Interviewer: The target is a YlxR domain-containing protein from Campylobacterota: MKKNEPIRMCISCRTRKPQKSLIRLQHNNSTIVPFKGIGRSFYVCRECSLIEKKLRGLVKRFSLNDEAKEQLIQYLEGVR

The starting antibody Fv, its heavy (HC) and light (LC) chains each numbered sequentially, is: VH: EVQLVQSGAEVKKPGASVKVSCKASGYISQWFFTHWVRQAPGQGLEWMGRIFPFEGQTNYAQKFQGRVTMTRDTSISTAYMELSRLRSDDTAVYYCARANPGYWGQGTLVTVSS VL: QSVLTQPPSVSEAPRQRVTISCSGSSSFTTYWDVHWYQQLPGKAPKLLIYYDDGQRAGVSDRFSGSKSGTSASLAISGLQSEDEADYYCAATRGRPSDIVFGGGTKLTVL

In silico complex, binder last:
Amino acid sequence: MKKNEPIRMCISCRTRKPQKSLIRLQHNNSTIVPFKGIGRSFYVCRECSLIEKKLRGLVKRFSLNDEAKEQLIQYLEGVR
Amino acid sequence: EVQLVQSGAEVKKPGASVKVSCKASGYISQWFFTHWVRQAPGQGLEWMGRIFPFEGQTNYAQKFQGRVTMTRDTSISTAYMELSRLRSDDTAVYYCARANPGYWGQGTLVTVSS
Amino acid sequence: QSVLTQPPSVSEAPRQRVTISCSGSSSFTTYWDVHWYQQLPGKAPKLLIYYDDGQRAGVSDRFSGSKSGTSASLAISGLQSEDEADYYCAATRGRPSDIVFGGGTKLTVL
């Protein structure tokens, strides 16, 4: 953990973890997509990605429409 | 507008294999699953499985486990479903579908007969 | 056999309202999302309703969905002859990776 590995915070539970242990995402034009290497990113821990209440919280926080919600849910399901 | 275009109808003998393609035209996110659903003549819809195009991960219905293989080629926005050891009760229209699924291909008739 | 039960057929007069039910076991329906499809003869299924009651853009507001307990319903008001089709419920268990289809319901407009 202290060996120059970046520590980042899960946006859902606010727990701090090594960056590599988190799912890295980007909010882009009213959608949430995987981080593309440019711009501001945020992180969700794998535990929170499994919790329906936390997923609904992300949908509300980013004001996702139904298509963007579906895309996020399928991405998180697929990468587990 | 998104369209899913499937390969043409096939006639196969029992014991053969068939591979159906499904090409997306227009934008569709690689983060949506591609599902395969079949419908025997006069019967209902039967889910066969899905593939996650981004990573290629698959999940198959238990009934088809061991006989179905789903693949994709993201460079040409195309998914594939291959069904092996065909038998007459595999005669059906095979659909690909994406998103909810809200985008459906036109269907591919596969006829298995002696 | 289907995990989701739909009546095999329903019928109703033009301009009336019909409902089509979709039910499952208490264990299956503990945490489920329901979608509804219309299939015209010889055509691919068309998504009408998603996530229980969400109406897809371009679908008439004559179609509506609801869900309560172990059962979900598709309602069609102002019935028209072009509504004659097969209707399928589909469910996911809170996750979209697997889909379960009901057996389908043939709607006849008399």
């Amino acid at each position: 953990m202290k060996k120059n590995e970046p520590i980042r915070m899960c946006i859902s539970c606010r727990t701090r973890k090594p960056q590599k242990s988190l799912i890295r995402l980007q909010h882009n034009n009213s959608t949430i997509v995987p981080f593309k290497g440019i711009g501001r990113s945020f992180y969700v821990c794998r535990e929170c990605s499994l919790i329906e209440k936390k997923l609904r919280g992300l949908v509300k926080r980013f004001s996702l429409n139904d298509e963007a919600k579906e895309q996020l849910i399928q991405y998180l399901e697929g990468v587990r | 507008e998104v369209q899913l275009v499937q390969s043409g109808a096939e006639v196969k003998k029992p014991g053969a294999s068939v591979k159906v393609s499904c090409k997306a035209s227009g934008y569709i996110s690689q983060w949506f699953f591609t599902h395969w659903v079949r419908q025997a003549p006069g019967q209902g819809l039967e889910w066969m499985g899905r593939i996650f195009p981004f990573e290629g991960q698959t999940n198959y219905a238990q009934k088809f486990q061991g006989r179905v293989t789903m693949t994709r080629d993201t460079s040409i926005s195309t998914a594939y479903m291959e069904l092996s050891r065909l038998r007459s009760d595999d005669t059906a229209v095979y659909y690909c579908a994406r998103a909810n699924p809200g985008y459906w291909g036109q269907g591919t008739l596969v006829t298995v007969s002696s | 056999q289907s995990v989701l039960t739909q009546p095999p057929s329903v019928s109703e007069a033009p301009r009336q309202r019909v409902t089509i039910s979709c039910s499952g076991s208490s264990s299956f329906t503990t945490y489920w999302d329901v979608h509804w499809y219309q299939q015209l003869p010889g055509k691919a299924p068309k998504l009408l309703i998603y996530y229980d009651d969400g109406q897809r853009a371009g679908v008439s507001d004559r179609f509506s969905g609801s869900k309560s307990g172990t059962s979900a319903s598709l309602a069609i008001s102002g019935l028209q002859s072009e509504d004659e089709a097969d209707y399928y419920c589909a469910a996911t268990r809170g996750r979209p990776s697997d889909i379960v289809f009901g057996g389908g319901t043939k709607l006849t407009v008399l």

Designer: Every structure and change in binding here is predicted, not measured.

Interviewer: How does binding shift, if at all, with HC Phe52 to Tyr and HC Asn100 to Gln?

Designer: It is predicted to shift downward, so the start remains the current lead. These swaps add a hydroxyl in CDR-H2 and lengthen an amide in CDR-H3. Neither design docks reliably, so contacts cannot explain the drop.

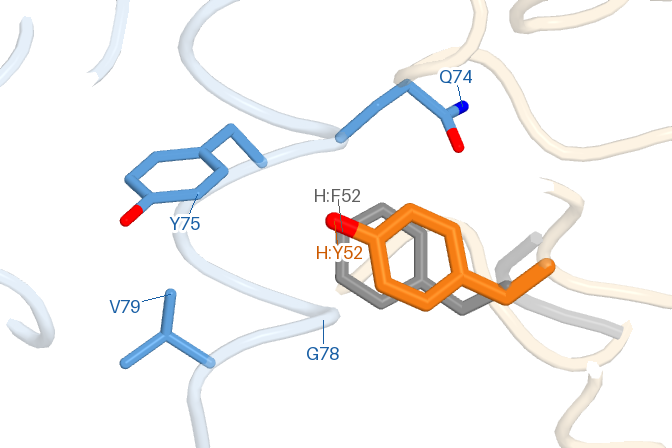
HC Phe52 (gray) to Tyr (orange), with target Gln74, Tyr75, Gly78 and Val79 (blue). The close-ups each come from a single predicted structure, whose polar contacts are dashed; a bond that most other predictions lack is treated as absent in the text.

Interviewer: Does HC Ser29 to Phe tighten or loosen the modelled complex?

Designer: It tightens it greatly, giving a new lead with a credible pose. Yet this CDR-H1 ring makes no lasting target contact; perhaps it shapes the loop.

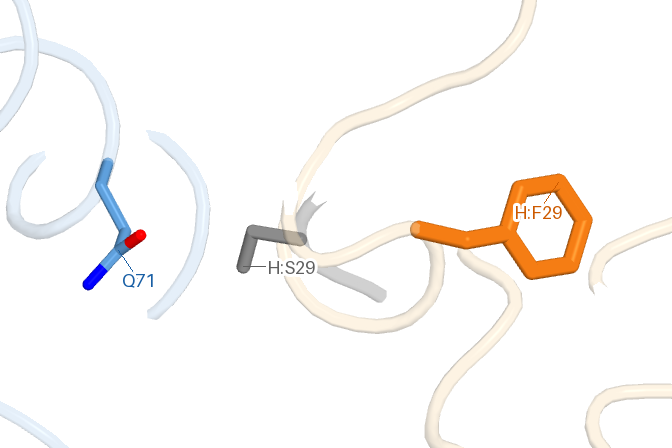
HC Ser29 to Phe, with target Gln71.

Interviewer: How would you describe the impact of HC Tyr27 to Met with LC Arg95 to Lys?

Designer: Strongly negative, by prediction. In the lead, HC Tyr27 grazes target Glu67, and LC Arg95 lies against target Glu77 and Arg80. Lysine keeps the charge but lacks arginine's broad, flat tip. The variant has no dependable pose, and either swap could be responsible.

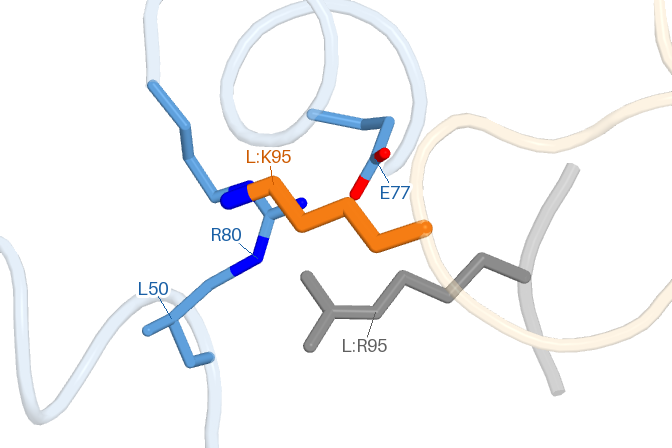
LC Arg95 to Lys, with target Leu50, Glu77 and Arg80.

Interviewer: Is HC Phe32 to Pro with HC Phe54 to Ser likely to strengthen binding?

Designer: No, predicted binding weakens sharply. HC Phe32 rests on the target helix at Glu70, Gln71 and Gln74, while HC Phe54 brushes target Tyr75 and Val79. Docking becomes uncertain, possibly through lost ring packing or a proline-distorted CDR-H1.

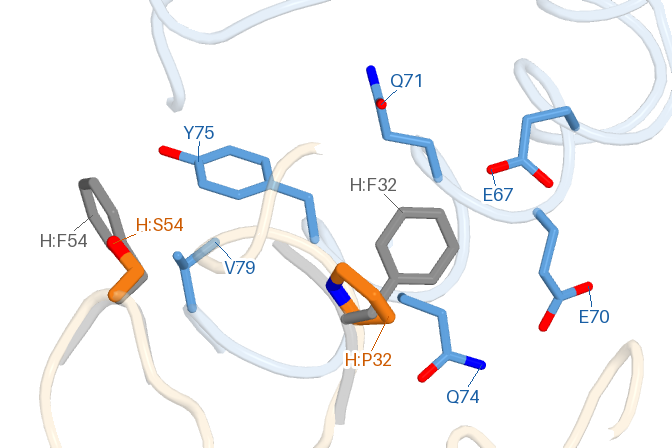
HC Phe32 to Pro and Phe54 to Ser, with target Glu70, Gln71, Gln74 and Tyr75.

Interviewer: Which way does binding move with HC Trp31 to Thr and LC Gly54 to Glu?

Designer: Upward in the model, and both carry forward. Threonine keeps tryptophan's contacts with target Pro34, Gln71 and Tyr75, giving up Val33 and Lys36. LC Glu54 finds no steady partner. Elsewhere, HC Phe54, HC Asn100 and LC Pro96 now meet target Pro34, Glu70 and Glu77, respectively. The smaller residue may let neighbouring loops settle closer, though neither swap is isolated.

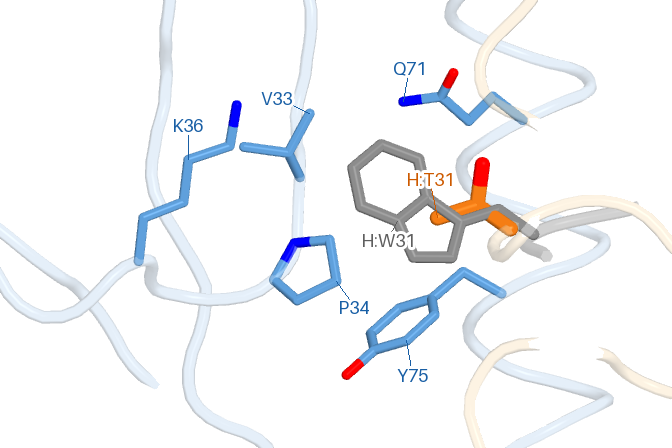
HC Trp31 to Thr, with target Val33, Pro34, Lys36, Gln71 and Tyr75.

Interviewer: Do HC Phe52 to Gln and LC Arg95 to Ile tighten or loosen the complex?

Designer: They loosen the modelled complex greatly, leaving no clear pose. HC Phe52 covers target Tyr75 and Gly78, and LC Arg95 forms a salt bridge with target Glu77. Glutamine lacks the ring and isoleucine the charge; either loss could matter.

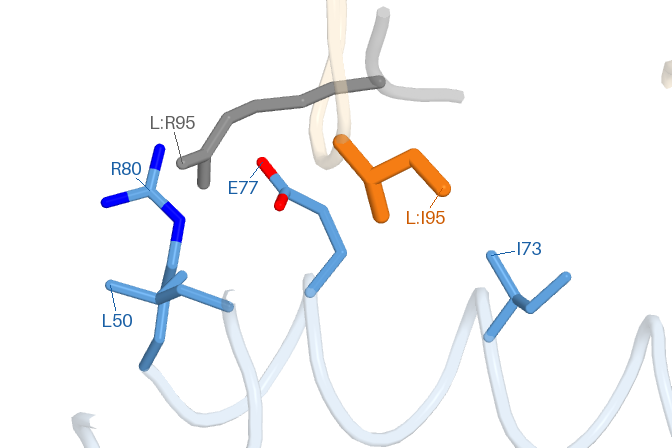
LC Arg95 to Ile, with target Ile73, Glu77 and Arg80.

Interviewer: What is the impact of HC Thr31 to Ser with HC Phe32 to Thr?

Designer: Very negative, the prediction says, and docking is unresolved. The lead's pair spans target Pro34, Glu70, Gln71, Gln74 and Tyr75. Shrinking both probably strips too much packing surface from CDR-H1.

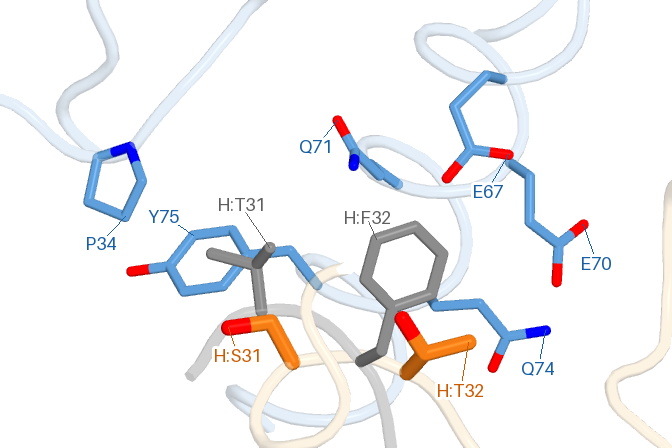
HC Thr31 to Ser and Phe32 to Thr, with target Pro34, Glu70, Gln71, Gln74 and Tyr75.

Interviewer: Are HC Tyr27 to Arg and HC Phe54 to His likely to help?

Designer: No, computed binding is far weaker. Arginine might seem suited to target Glu67, which HC Tyr27 skims, but no trustworthy pose supports that pairing. The more polar histidine may also replace HC Phe54 poorly against target Pro34 and Tyr75.

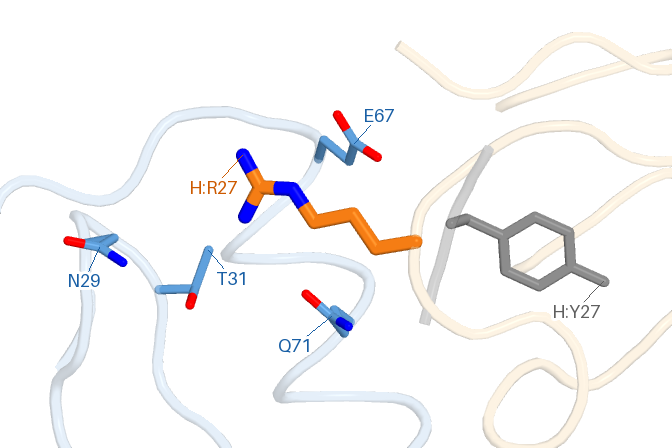
HC Tyr27 to Arg, with target Glu67 and Gln71.

Interviewer: How does binding shift with HC Ala99 to Gly and LC Arg56 to Pro?

Designer: Predicted binding rises, making this the current lead. HC residue 99 trades its backbone hydrogen bond to target Gln74 for a light touch; LC residue 56 has no stable contact either way. HC Phe33 and Asn100 lose packing on target Gln74 and Glu70, but HC Thr31 gains a backbone-to-backbone hydrogen bond with target Tyr75. Altered backbone flexibility may reseat the loops.

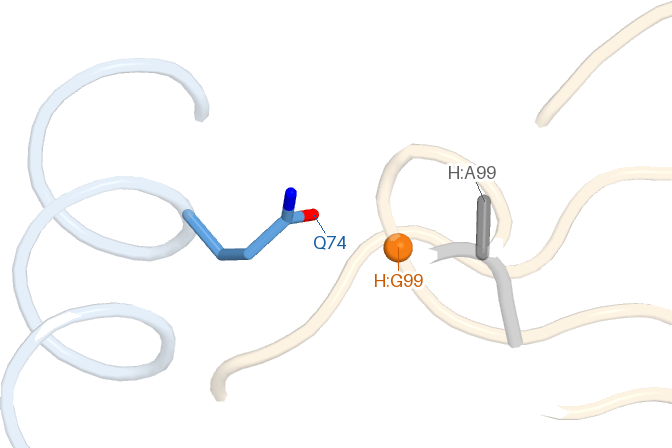
HC Ala99 to Gly, with target Gln74.

Interviewer: Is the complex tighter or looser with HC Phe29 to Ser and LC Asp33 to Val?

Designer: Much looser in the model, with no settled pose. Neither original residue holds the target, so contacts offer no explanation. Undoing the helpful HC Phe29 swap is the natural suspect.

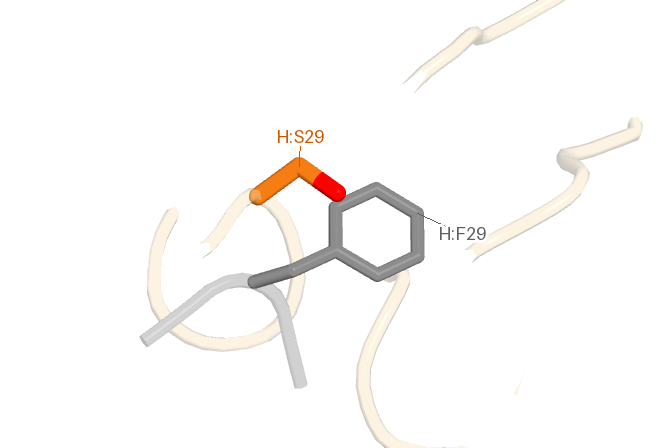
HC Phe29 to Ser, with no target residue close enough to draw.

Interviewer: What impact does LC Asp33 to Val have alongside LC Gly94 to Arg?

Designer: Negligible, by prediction, so the lead stays. The valine makes no regular contact. The arginine grazes target Glu52 and Ile73, while LC Arg95 loses its bridge to target Glu77. Tolerance of valine here further implicates HC Ser29 in the previous step.

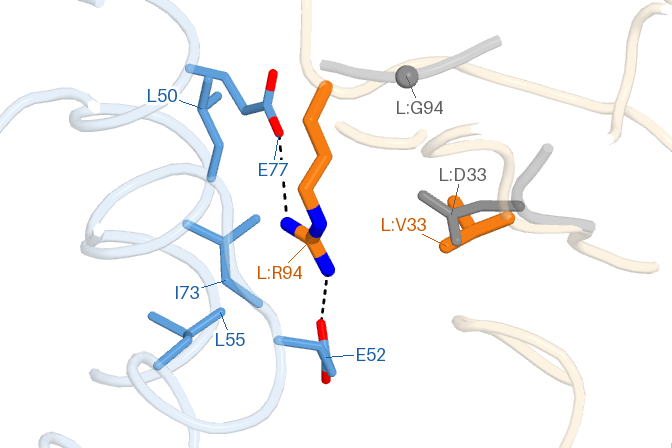
LC Gly94 to Arg and Asp33 to Val, with target Glu52, Ile73 and Glu77.

Interviewer: Is HC Glu55 to Asn with LC Gly94 to Arg likely to strengthen binding?

Designer: Yes, that is the prediction, and both join the lead. Two previously unengaged positions now hydrogen-bond to the target backbone: HC Asn55 at Gly78, and LC Arg94 at Leu50, despite target Arg80's like charge nearby. Target Glu77 leaves LC Arg95 and Pro96 for a salt bridge with HC Arg50, while HC Phe52 and Phe54 add packing on target Gln74 and Val79. The swaps may share the credit.

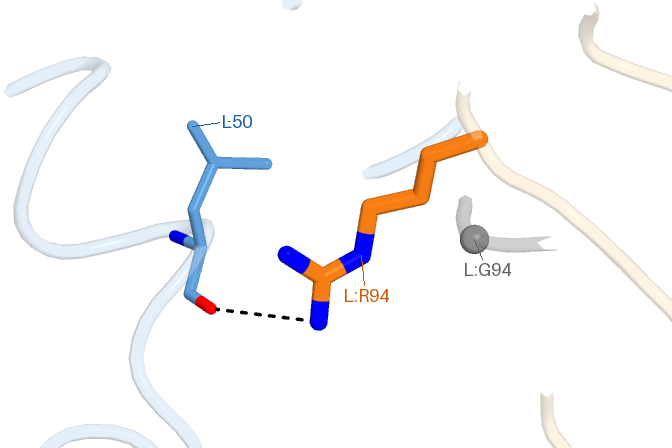
LC Gly94 to Arg, with target Leu50.

Interviewer: Where does binding go with HC Ile28 to Gln and HC Phe52 to Ser?

Designer: Steeply downward in the prediction, with no convincing pose. HC Ile28 only brushes target Val33 and Gln71, whereas HC Phe52 covers target Gln74, Tyr75 and Gly78. Serine cannot fill that space, making it the likelier cause.

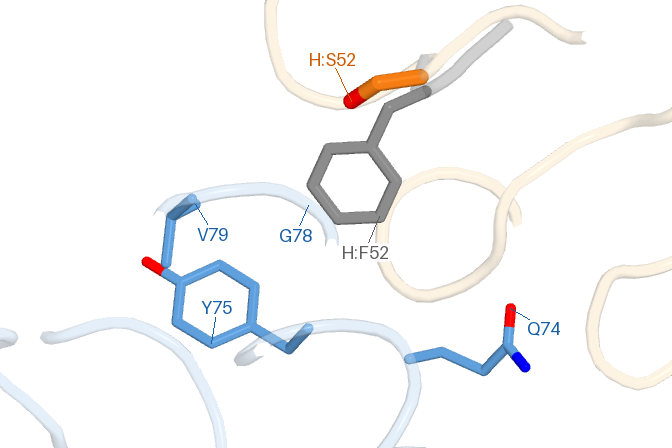
HC Phe52 to Ser, with target Gln74, Tyr75 and Gly78.

Interviewer: Does HC Phe33 to Tyr tighten or loosen things?

Designer: It loosens the modelled complex. Tyrosine keeps the backbone hydrogen bond to target Gln74 and the packing on Glu77 and Gly78. However, target Glu70 loses its hydrogen bond with HC Asn100 and its packing with LC Tyr51. Accommodating the hydroxyl may nudge the interface.

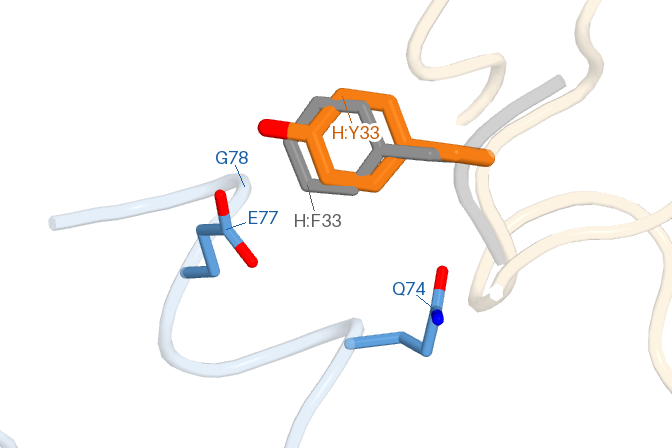
HC Phe33 to Tyr, with target Gln74, Glu77 and Gly78.

Interviewer: How would you rate HC Phe54 to Leu with HC Arg98 to Tyr?

Designer: Strongly negative for predicted binding. Leucine keeps target Tyr75 but misses Pro34 and Val79, and tyrosine forfeits the salt bridge to target Glu67. HC Thr31 also loses packing on target Pro34 and Gln71. A new backbone hydrogen bond from HC Gly99 to target Gln74 apparently cannot compensate.

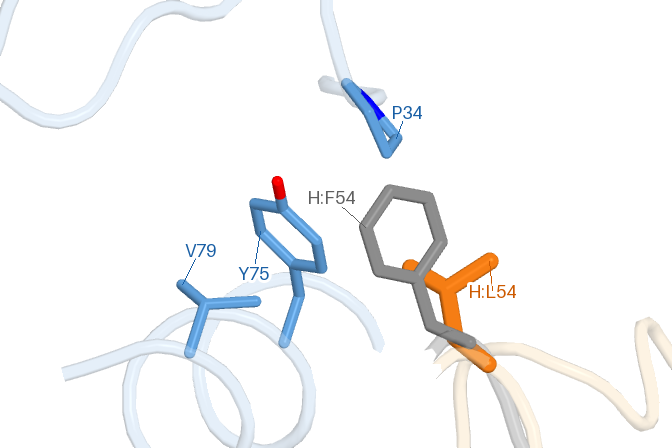
HC Phe54 to Leu, with target Pro34, Tyr75 and Val79.

Interviewer: Would HC Arg50 to Trp with HC Phe52 to Val strengthen binding?

Designer: No, it is expected to be far weaker, and docking turns unreliable. Tryptophan cannot replace the salt bridge to target Glu77, and valine probably covers less of target Gln74, Tyr75 and Gly78.

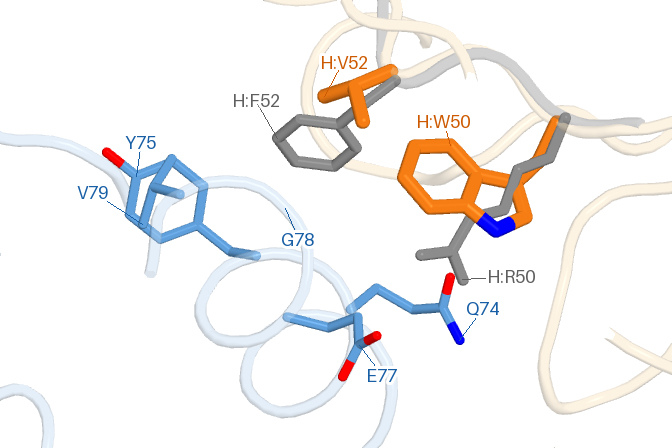
HC Arg50 to Trp and Phe52 to Val, with target Gln74, Tyr75, Glu77 and Gly78.

Interviewer: Which design comes out best?

Designer: The one carrying HC Phe29, Thr31, Asn55 and Gly99 with LC Glu54, Pro56 and Arg94, predicted to bind far better than the start: VH: EVQLVQSGAEVKKPGASVKVSCKASGYIFQTFFTHWVRQAPGQGLEWMGRIFPFNGQTNYAQKFQGRVTMTRDTSISTAYMELSRLRSDDTAVYYCARGNPGYWGQGTLVTVSS VL: QSVLTQPPSVSEAPRQRVTISCSGSSSFTTYWDVHWYQQLPGKAPKLLIYYDDEQPAGVSDRFSGSKSGTSASLAISGLQSEDEADYYCAATRRRPSDIVFGGGTKLTVL

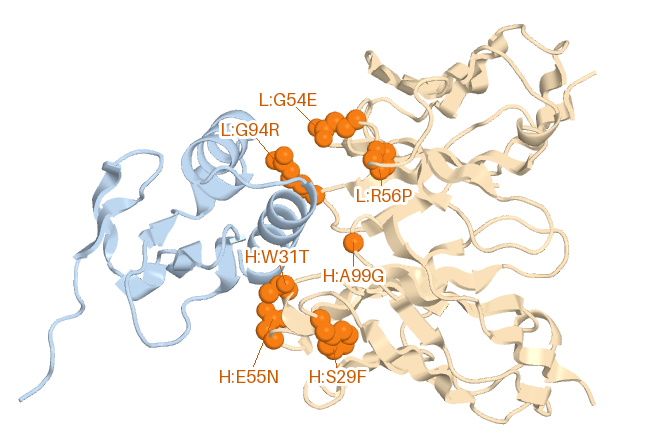
The final complex, target pale blue and binder pale orange, with changed side chains as orange spheres.

Interviewer: What does this target want from a binder?

Designer: The predictions favor phenylalanines at HC 32, 33, 52 and 54 along target residues Glu70 to Val79, with compact HC Thr31 against target Pro34, Gln71 and Tyr75. Complementary charges surround them: HC Arg50, HC Arg98 and LC Glu54 end up paired with target Glu77, Glu67 and Lys69. HC Asn55 and LC Arg94 hydrogen-bond to the target backbone, and HC Asn100 and LC Tyr51 to target Glu70.

They also favor keeping HC Phe29, despite its lack of contact. They disfavor tyrosine at HC 33 and, on the evidence of paired swaps only, shrinking the contact rings or removing those HC arginines.